Reading a nanobody interface, mutation by mutation

A phenylalanine sits on a loop of the target, in a site it shares with a leucine, several glutamates and an arginine. The target is a pyridoxamine 5'-phosphate oxidase N-terminal domain-containing protein from Actinomycetes, and the binder is a 115-residue nanobody. Nothing here is measured in a lab: structures and outcomes alike are computed.

Target sequence: MLPGLDEATSERAERRLRDEHEIWITTVRADGQPQASPVGFLWDGAAFLVLSRPGTPKVRNLTDNAKVALHLDLDRESEDGSVLTLEGVALLDAEPLGTDESAAYVDKYRDVIQGAGLTEEELFAEFSSVVRVRPTRVRFH

Starting nanobody: QLQLVESGGGLVQAGGSMRLSCAASRNDDTVVYGWHRQAPGKQRELVAKILNTALKYADSVKGRFTISRDNTKNTVYLQMNSLKVEDTAVYYCAAHYLNTGEQYWGQGTQVTVSS

Computed backbone of the complex, before any changes:
């Protein structure tokens, strides 16, 4: 359940998180400069799973500052819940993905992976940095 | 929209070398870039692809062609060495976006290898 939302409102926001394939993550450089990049993600009901390449700005930034922002694209066709923004705390997880998580990620992104001509093995080898984000504030309107 | 513009094609003698360039309109690390080619009367085929460190080549070009990427210039290159007449084709740059599944193609550049 998302923090600060009632159960019904949280369910509407969580449906967007389950259905949409892209979210923007904003991380902060050591010099204070925010940087935003689009990422794939899974929402598991409590936290975001983001897979990234090691050595990218988003991963480097997290070594010094765990605070992040997340936002979906505007849903311009929605009369309620067109804006979803989140603040959260990120963890670079040193452990590899569990079997259930790997399967869930592939289920969500299978057509994209296959369309790009990648195997699951190639994908996980390239996107080997595991970032977990626990949301601390949410705006949904 | 991601736009792709190829350059560098032309006429070259067998045994020669040529480098193709593909300029992308934005930098993105979740894109698989590739070069494909289509010879007259043939189906389009993959030549090489690059995600970042993951590289794949068609068997017919392995050891002769090299794909590379310059993220500071948003450019993907195909270095073609030891060219053969059978490498004659239109070469297309392609991008496959991993977040959304969208595919983008360049206009193509002709490579002609003469004997």
């Amino acid at each position: 359940m998302l923090p600060g939302l009632d159960e019904a409102t949280s369910e509407r926001a969580e449906r967007r998180l389950r259905d949409e394939h892209e979210i923007w993550i904003t991380t902060v450089r050591a010099d204070g400069q925010p940087q935003a990049s689009p990422v794939g993600f899974l929402w598991d009901g409590a936290a975001f799973l983001v897979l990234s390449r090691p050595g990218t700005p988003k991963v480097r930034n997290l070594t010094d500052n765990a605070k992040v922002a997340l936002h979906l694209d505007l849903d311009r066709e929605s009369e309620d819940g067109s804006v979803l923004t989140l603040e959260g705390v990120a963890l670079l997880d040193a452990e590899p993905l569990g079997t259930d998580e790997s399967a869930a990620y592939v289920d969500k992104y299978r057509d994209v992976i296959q369309g790009a001509g990648l195997t699951e093995e190639e994908l996980f080898a390239e996107f080997s940095s595991v970032v977990r984000v626990r949301p601390t504030r949410v705006r949904f309107h | 929209q991601l736009q792709l513009v190829e350059s560098g094609g032309g006429l070259v003698q067998a045994g020669g070398s040529m480098r193709l360039s593909c300029a992308a309109s934005r930098n993105d690390d979740t894109v698989v870039y590739g070069w494909h080619r289509q010879a007259p009367g043939k189906q389009r085929e993959l030549v090489a692809k690059i995600l970042n460190t993951a590289l794949k080549y068609a068997d017919s070009v392995k050891g002769r062609f090299t794909i590379s990427r310059d993220n500071t210039k948003n450019t993907v290159y195909l270095q073609m060495n030891s060219l053969k007449v059978e490498d004659t084709a239109v070469y297309y740059c392609a991008a496959h976006y991993l977040n959304t599944g969208e595919q983008y193609w360049g206009q193509g550049t002709q490579v002609t290898v003469s004997s």

Numbering runs sequentially along each chain, with no antibody scheme, making that phenylalanine target F127. Every mutation is in the binder, and each mutant is built on and compared with the working design, the best so far.

Q: Does N99W give the target a stronger partner than the starting design?

A: No, an equivalent one is predicted. In CDR3, N99 hydrogen-bonds to target E22 and the G40 backbone. Tryptophan instead rests against target V39, G40, Y105, Y109, L123 and F127, while binder K49 loses its bond to the target G117 backbone. Added packing may simply offset lost hydrogen bonds. N99 stays.

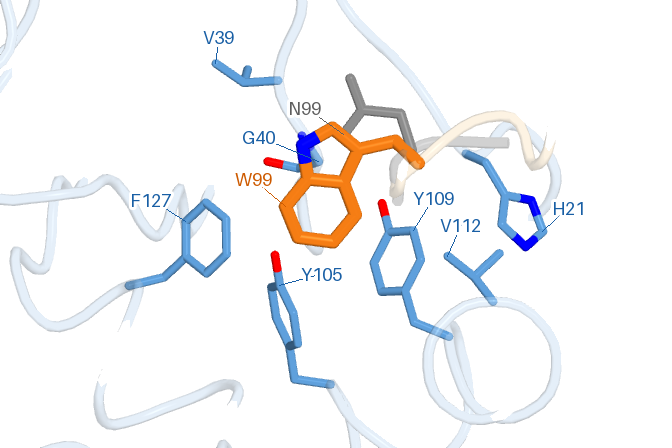
N99W near target V39, Y109 and F127, with the old side chain gray, the new one orange and target residues blue. Throughout, dashed lines are the polar contacts of just the one model drawn; the text follows the consensus of the predictions, so the two can differ.

Q: Does T30N+N99P leave binding better or worse?

A: Better, by prediction, and both are carried forward. In CDR1, position 30 trades contact with target F127 for a hydrogen bond to the target P38 backbone. P99 still touches target E22 but lacks the asparagine's hydrogen bonds, and salt bridges from binder D29 and K56 to target K58 and E122 disappear. Proline may stiffen CDR3 usefully, but neither mutation can be credited alone.

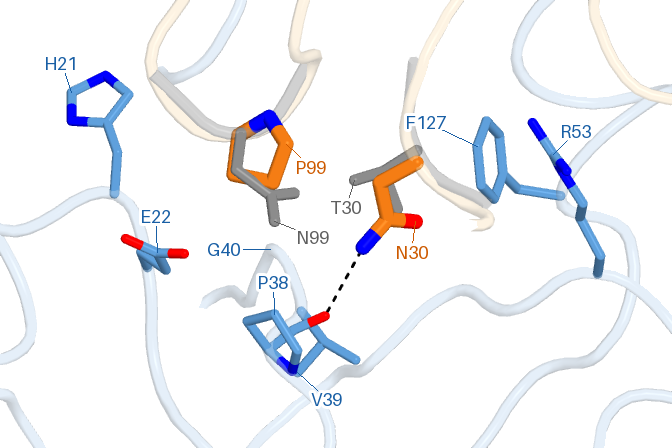
T30N+N99P with target E22, P38, G40 and F127.

Q: Would H96Y hurt the binder's grip?

A: No, it is expected to improve it, and Y96 joins the working design. This CDR3 histidine hydrogen-bonds to the target backbone at V112, G115 and A116. Tyrosine keeps only the V112 bond but adds V112 to the packing against G115 and A116, so its larger ring may cover this helix better. Binder K56 also gains bonds to target G117 and E122.

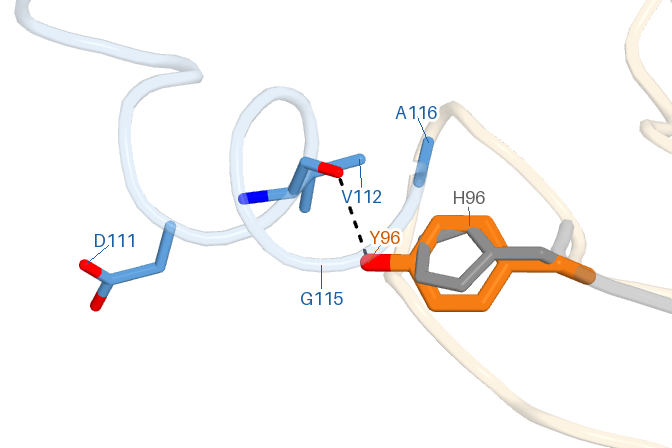
H96Y with target V112, G115 and A116.

Q: Could D28I make the nanobody a stronger partner?

A: No, it is modelled as equivalent, so D28 stays. Neither side chain makes lasting contact with the target from this CDR1 position, which may explain the indifference, although binder N30 gains contact with target F127.

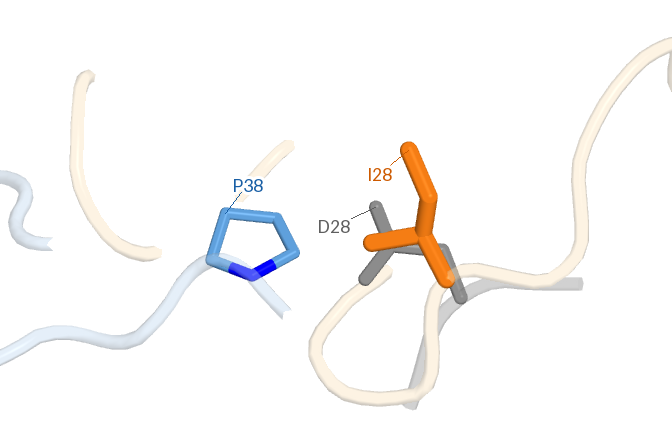
D28I with target P38.

Q: Is binding better or worse with N52D+Y97S?

A: Worse in the prediction, and the pair is dropped. In CDR2, D52 adds a salt bridge to its contact with target R53, but brings negative charge close to target E126. In CDR3, S97 loses tyrosine's hydrogen bond and packing with target E22 and only grazes target V112. Either the repulsion or the lost ring could be responsible.

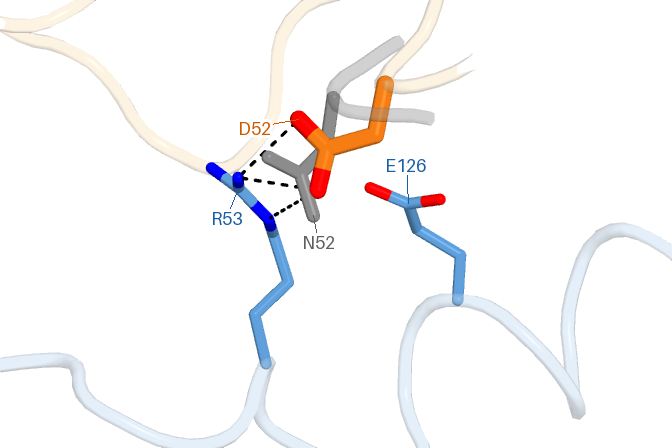
N52D with target R53 and E126.

Q: Would K56D loosen the binder's hold?

A: No, predicted binding holds steady, and K56 stays. Aspartate at this CDR2 position gives up a salt bridge to target E122 and a hydrogen bond to the target G117 backbone. Binder K49 takes over the backbone bond, perhaps compensating.

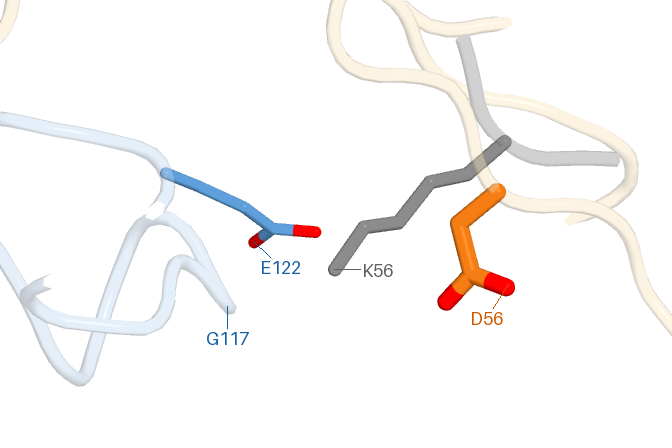
K56D with target G117 and E122.

Q: Does the target get a stronger partner from V31I?

A: No, the computed result is about the same. Neither valine nor isoleucine at this CDR1 position steadily touches the target, and V31 is retained.

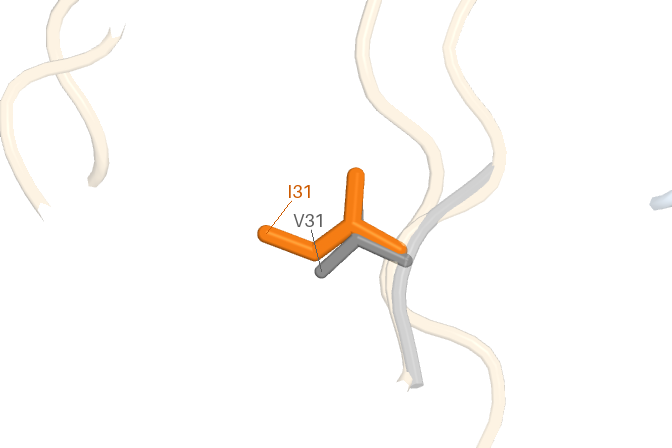
V31I, with no target residue close enough to draw.

Q: Does L51K+T100V bind better or worse than the working design?

A: Far worse, by prediction, so neither is kept. L51 in CDR2 nestles against target L118, E126 and F127, whereas T100 in CDR3 only brushes target E22 and V112. The mutant cannot be placed reliably on the target, so its contacts are unknown. A charge forced into a largely nonpolar patch is a plausible cause, though T100V may contribute.

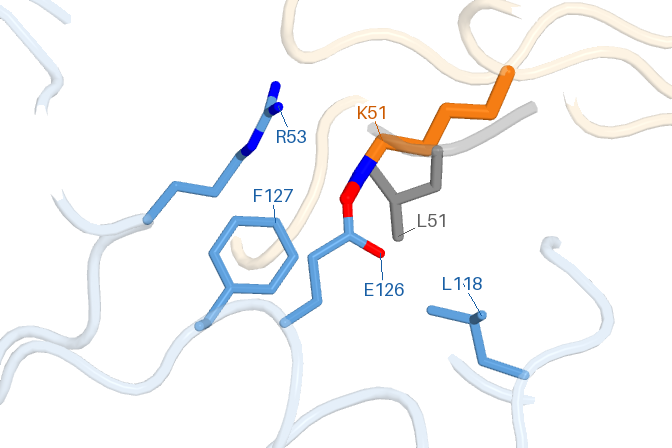
L51K with target L118, E126 and F127.

Q: Would V31T+N52Q weaken the grip?

A: No, binding is expected to stay level, and the working design stands. Binder position 31 still has no steady contact, and glutamine at 52 leans on target R53 as asparagine does, one neutral amide replacing another.

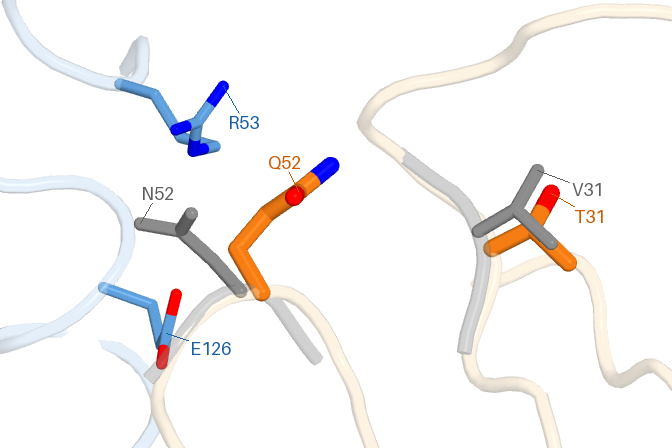
V31T+N52Q with target R53 and E126.

Q: Is the G101Q mutant a stronger partner?

A: No, a far weaker one is predicted, and G101 stays. This CDR3 glycine just grazes target V112. Glutamine presses against target D111 and V112, while binder Y96 loses its packing on V112. There may be too little room for a side chain, or the loop may need glycine's backbone freedom.

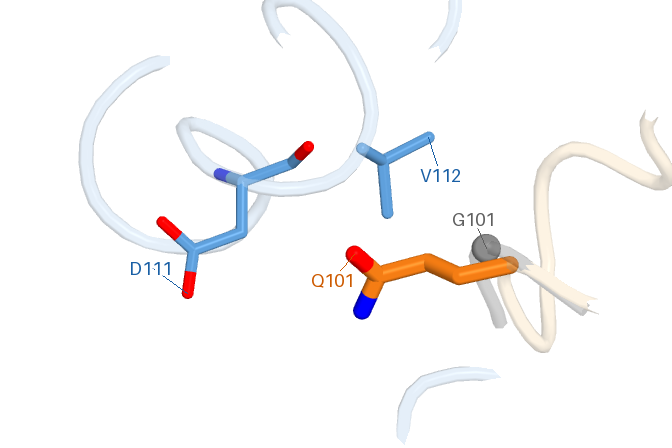
G101Q with target D111 and V112.

Q: Does N30S leave binding better or worse?

A: Neither; modelled binding looks about equal, and N30 stays. Serine loses the hydrogen bond to the target P38 backbone and only skims target F127, suggesting that this bond is dispensable.

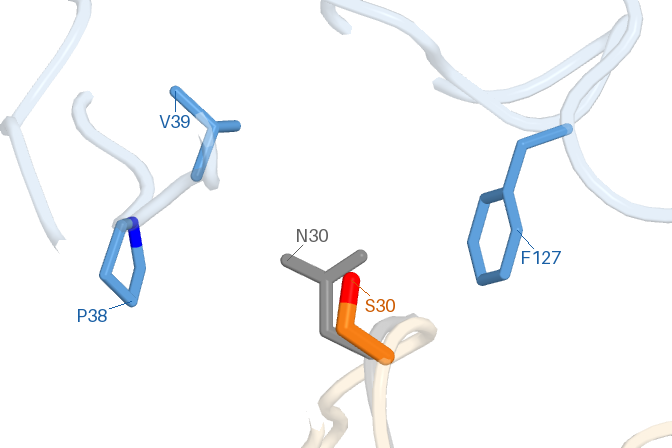
N30S with target P38, V39 and F127.

Q: Would Y96R hurt the binder's hold?

A: Yes, it is predicted to weaken binding, so Y96 remains. Arginine still lies against target G115 and A116 and bonds to the G115 backbone, but loses both the packing and the hydrogen bond with target V112. Histidine also lacks that packing, so covering the valine may be tyrosine's advantage.

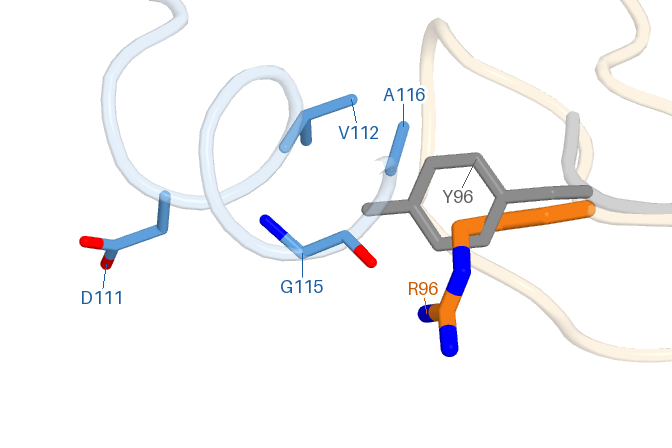
Y96R with target V112, G115 and A116.

Q: Does Y97L+P99N offer the target a stronger partner?

A: No, a weaker one is computed, and both are dropped. N99 adds hydrogen bonds to target E22 and the P38 and G40 backbone, while binder N30 swaps its P38 bond for contact with target F127. L97 loses tyrosine's hold on target E22 and scarcely reaches target V112. Both mutants lacking Y97 fare worse, which points to the tyrosine without isolating it.

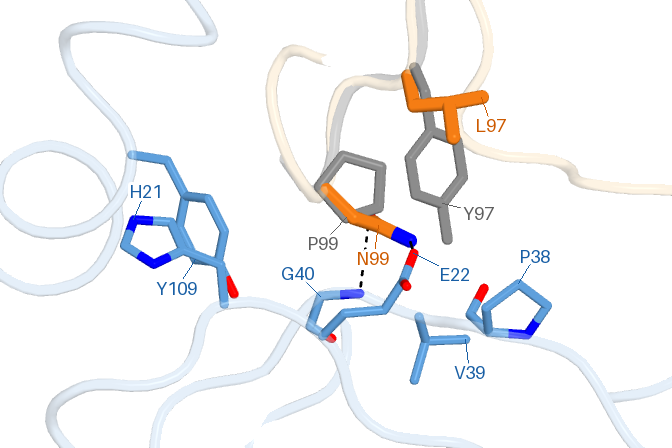
Y97L+P99N with target E22, P38, V39 and G40.

Q: With G101M, is binding better or worse?

A: Far worse in the prediction, and glycine stays. Its light touch on target V112 gives way to a complex too uncertain to read contacts from. Since polar glutamine and nonpolar methionine both do badly, size or backbone shape probably matters more than polarity.

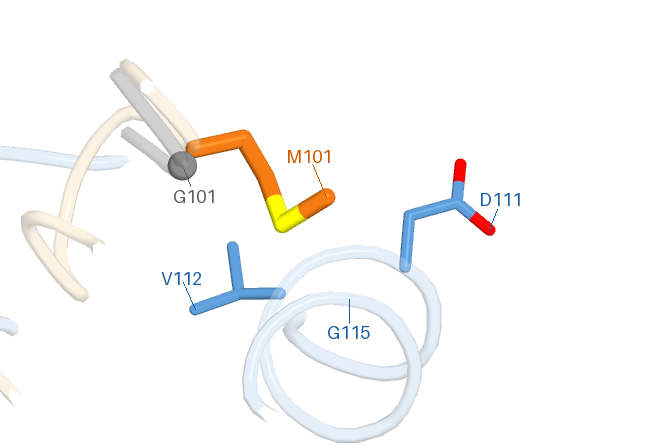
G101M with target D111, V112 and G115.

Q: Would D29T cost the binder any grip?

A: No, computed binding holds steady, and D29 stays. Threonine at this CDR1 position still rests on target R53, although the hydrogen bond from the binder's backbone to R53 is lost. Neither that bond nor the negative charge seems essential.

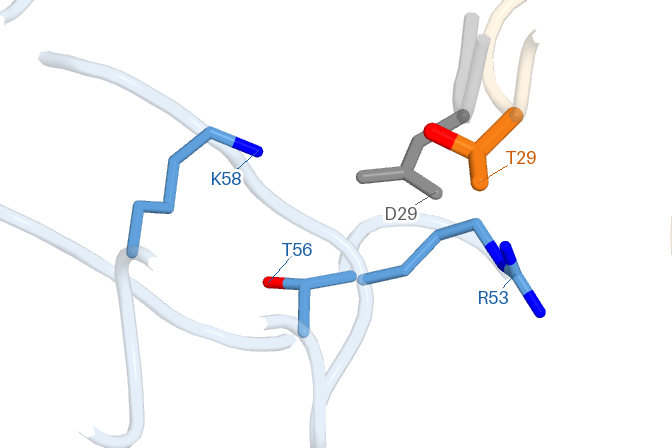
D29T with target R53, T56 and K58.

Q: Does L51I make for a stronger partner?

A: No, an equivalent one is expected, so L51 remains. Isoleucine keeps contact with target L118 and E126 but loses F127, while the backbone of binder N52 gains a hydrogen bond to target E126. A similar nonpolar side chain appears acceptable here.

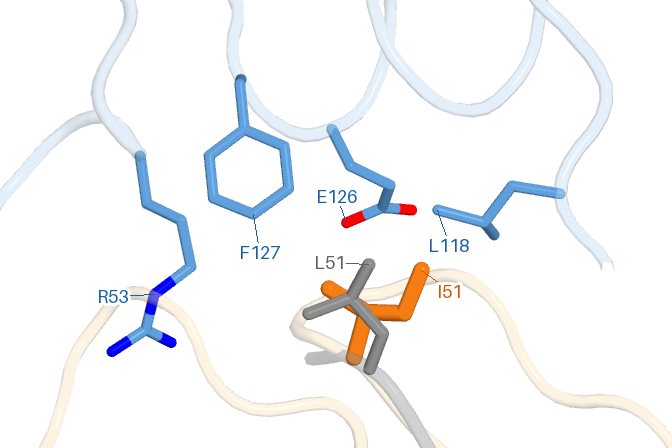
L51I with target L118, E126 and F127.

Q: Does A54L leave the nanobody binding better or worse?

A: Better, by prediction, and L54 is kept. This CDR2 alanine offers only a hydrogen bond from its backbone to target E126. Leucine preserves it and also lies against target E122 and E126, probably using the nonpolar stems of these helical glutamates.

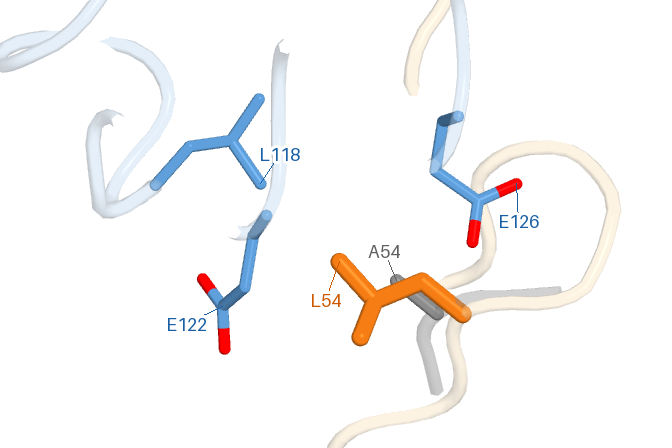
A54L with target L118, E122 and E126.

The best design overall carries T30N+A54L+H96Y+N99P. It is predicted to bind far better than the start, with a confidently modelled interface.

Final nanobody: QLQLVESGGGLVQAGGSMRLSCAASRNDDNVVYGWHRQAPGKQRELVAKILNTLLKYADSVKGRFTISRDNTKNTVYLQMNSLKVEDTAVYYCAAYYLPTGEQYWGQGTQVTVSS

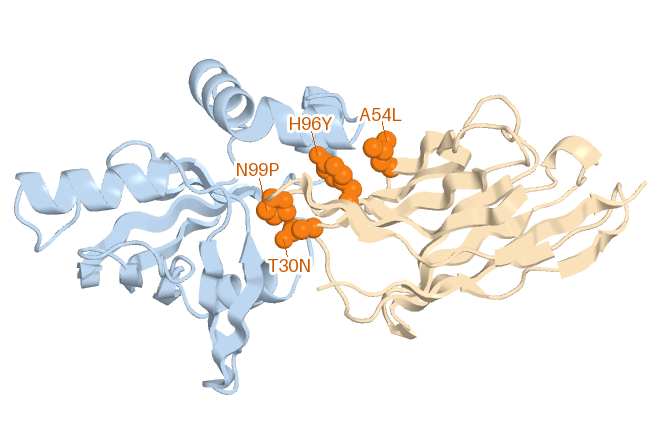
The whole final complex, with the target pale blue, the binder pale orange and side chains that differ from the start as orange spheres.

Against this target, the predictions favor an interface carried by CDR2 and CDR3. In CDR2, they favor leucine or isoleucine at 51, near target L118 and F127, and leucine at 54 along target E122 and E126, while binder positions 52 to 54 hydrogen-bond to E126. Either neutral amide serves at 52, beside target R53. In CDR3, they favor tyrosine at 96 over target V112, G115 and A116, and glycine at 101. Tyrosine at 97, facing target E22, and proline at 99 also look useful, though their support comes from paired mutations. Binder positions 28 to 31 and 56 tolerate the single substitutions tried.

The predictions argue against long side chains at binder position 101 and arginine at 96 and, less certainly, against lysine at 51, aspartate at 52 and removing the ring at 97. Overall, they favor well-placed packing on the target's helices over simply adding hydrogen bonds or salt bridges.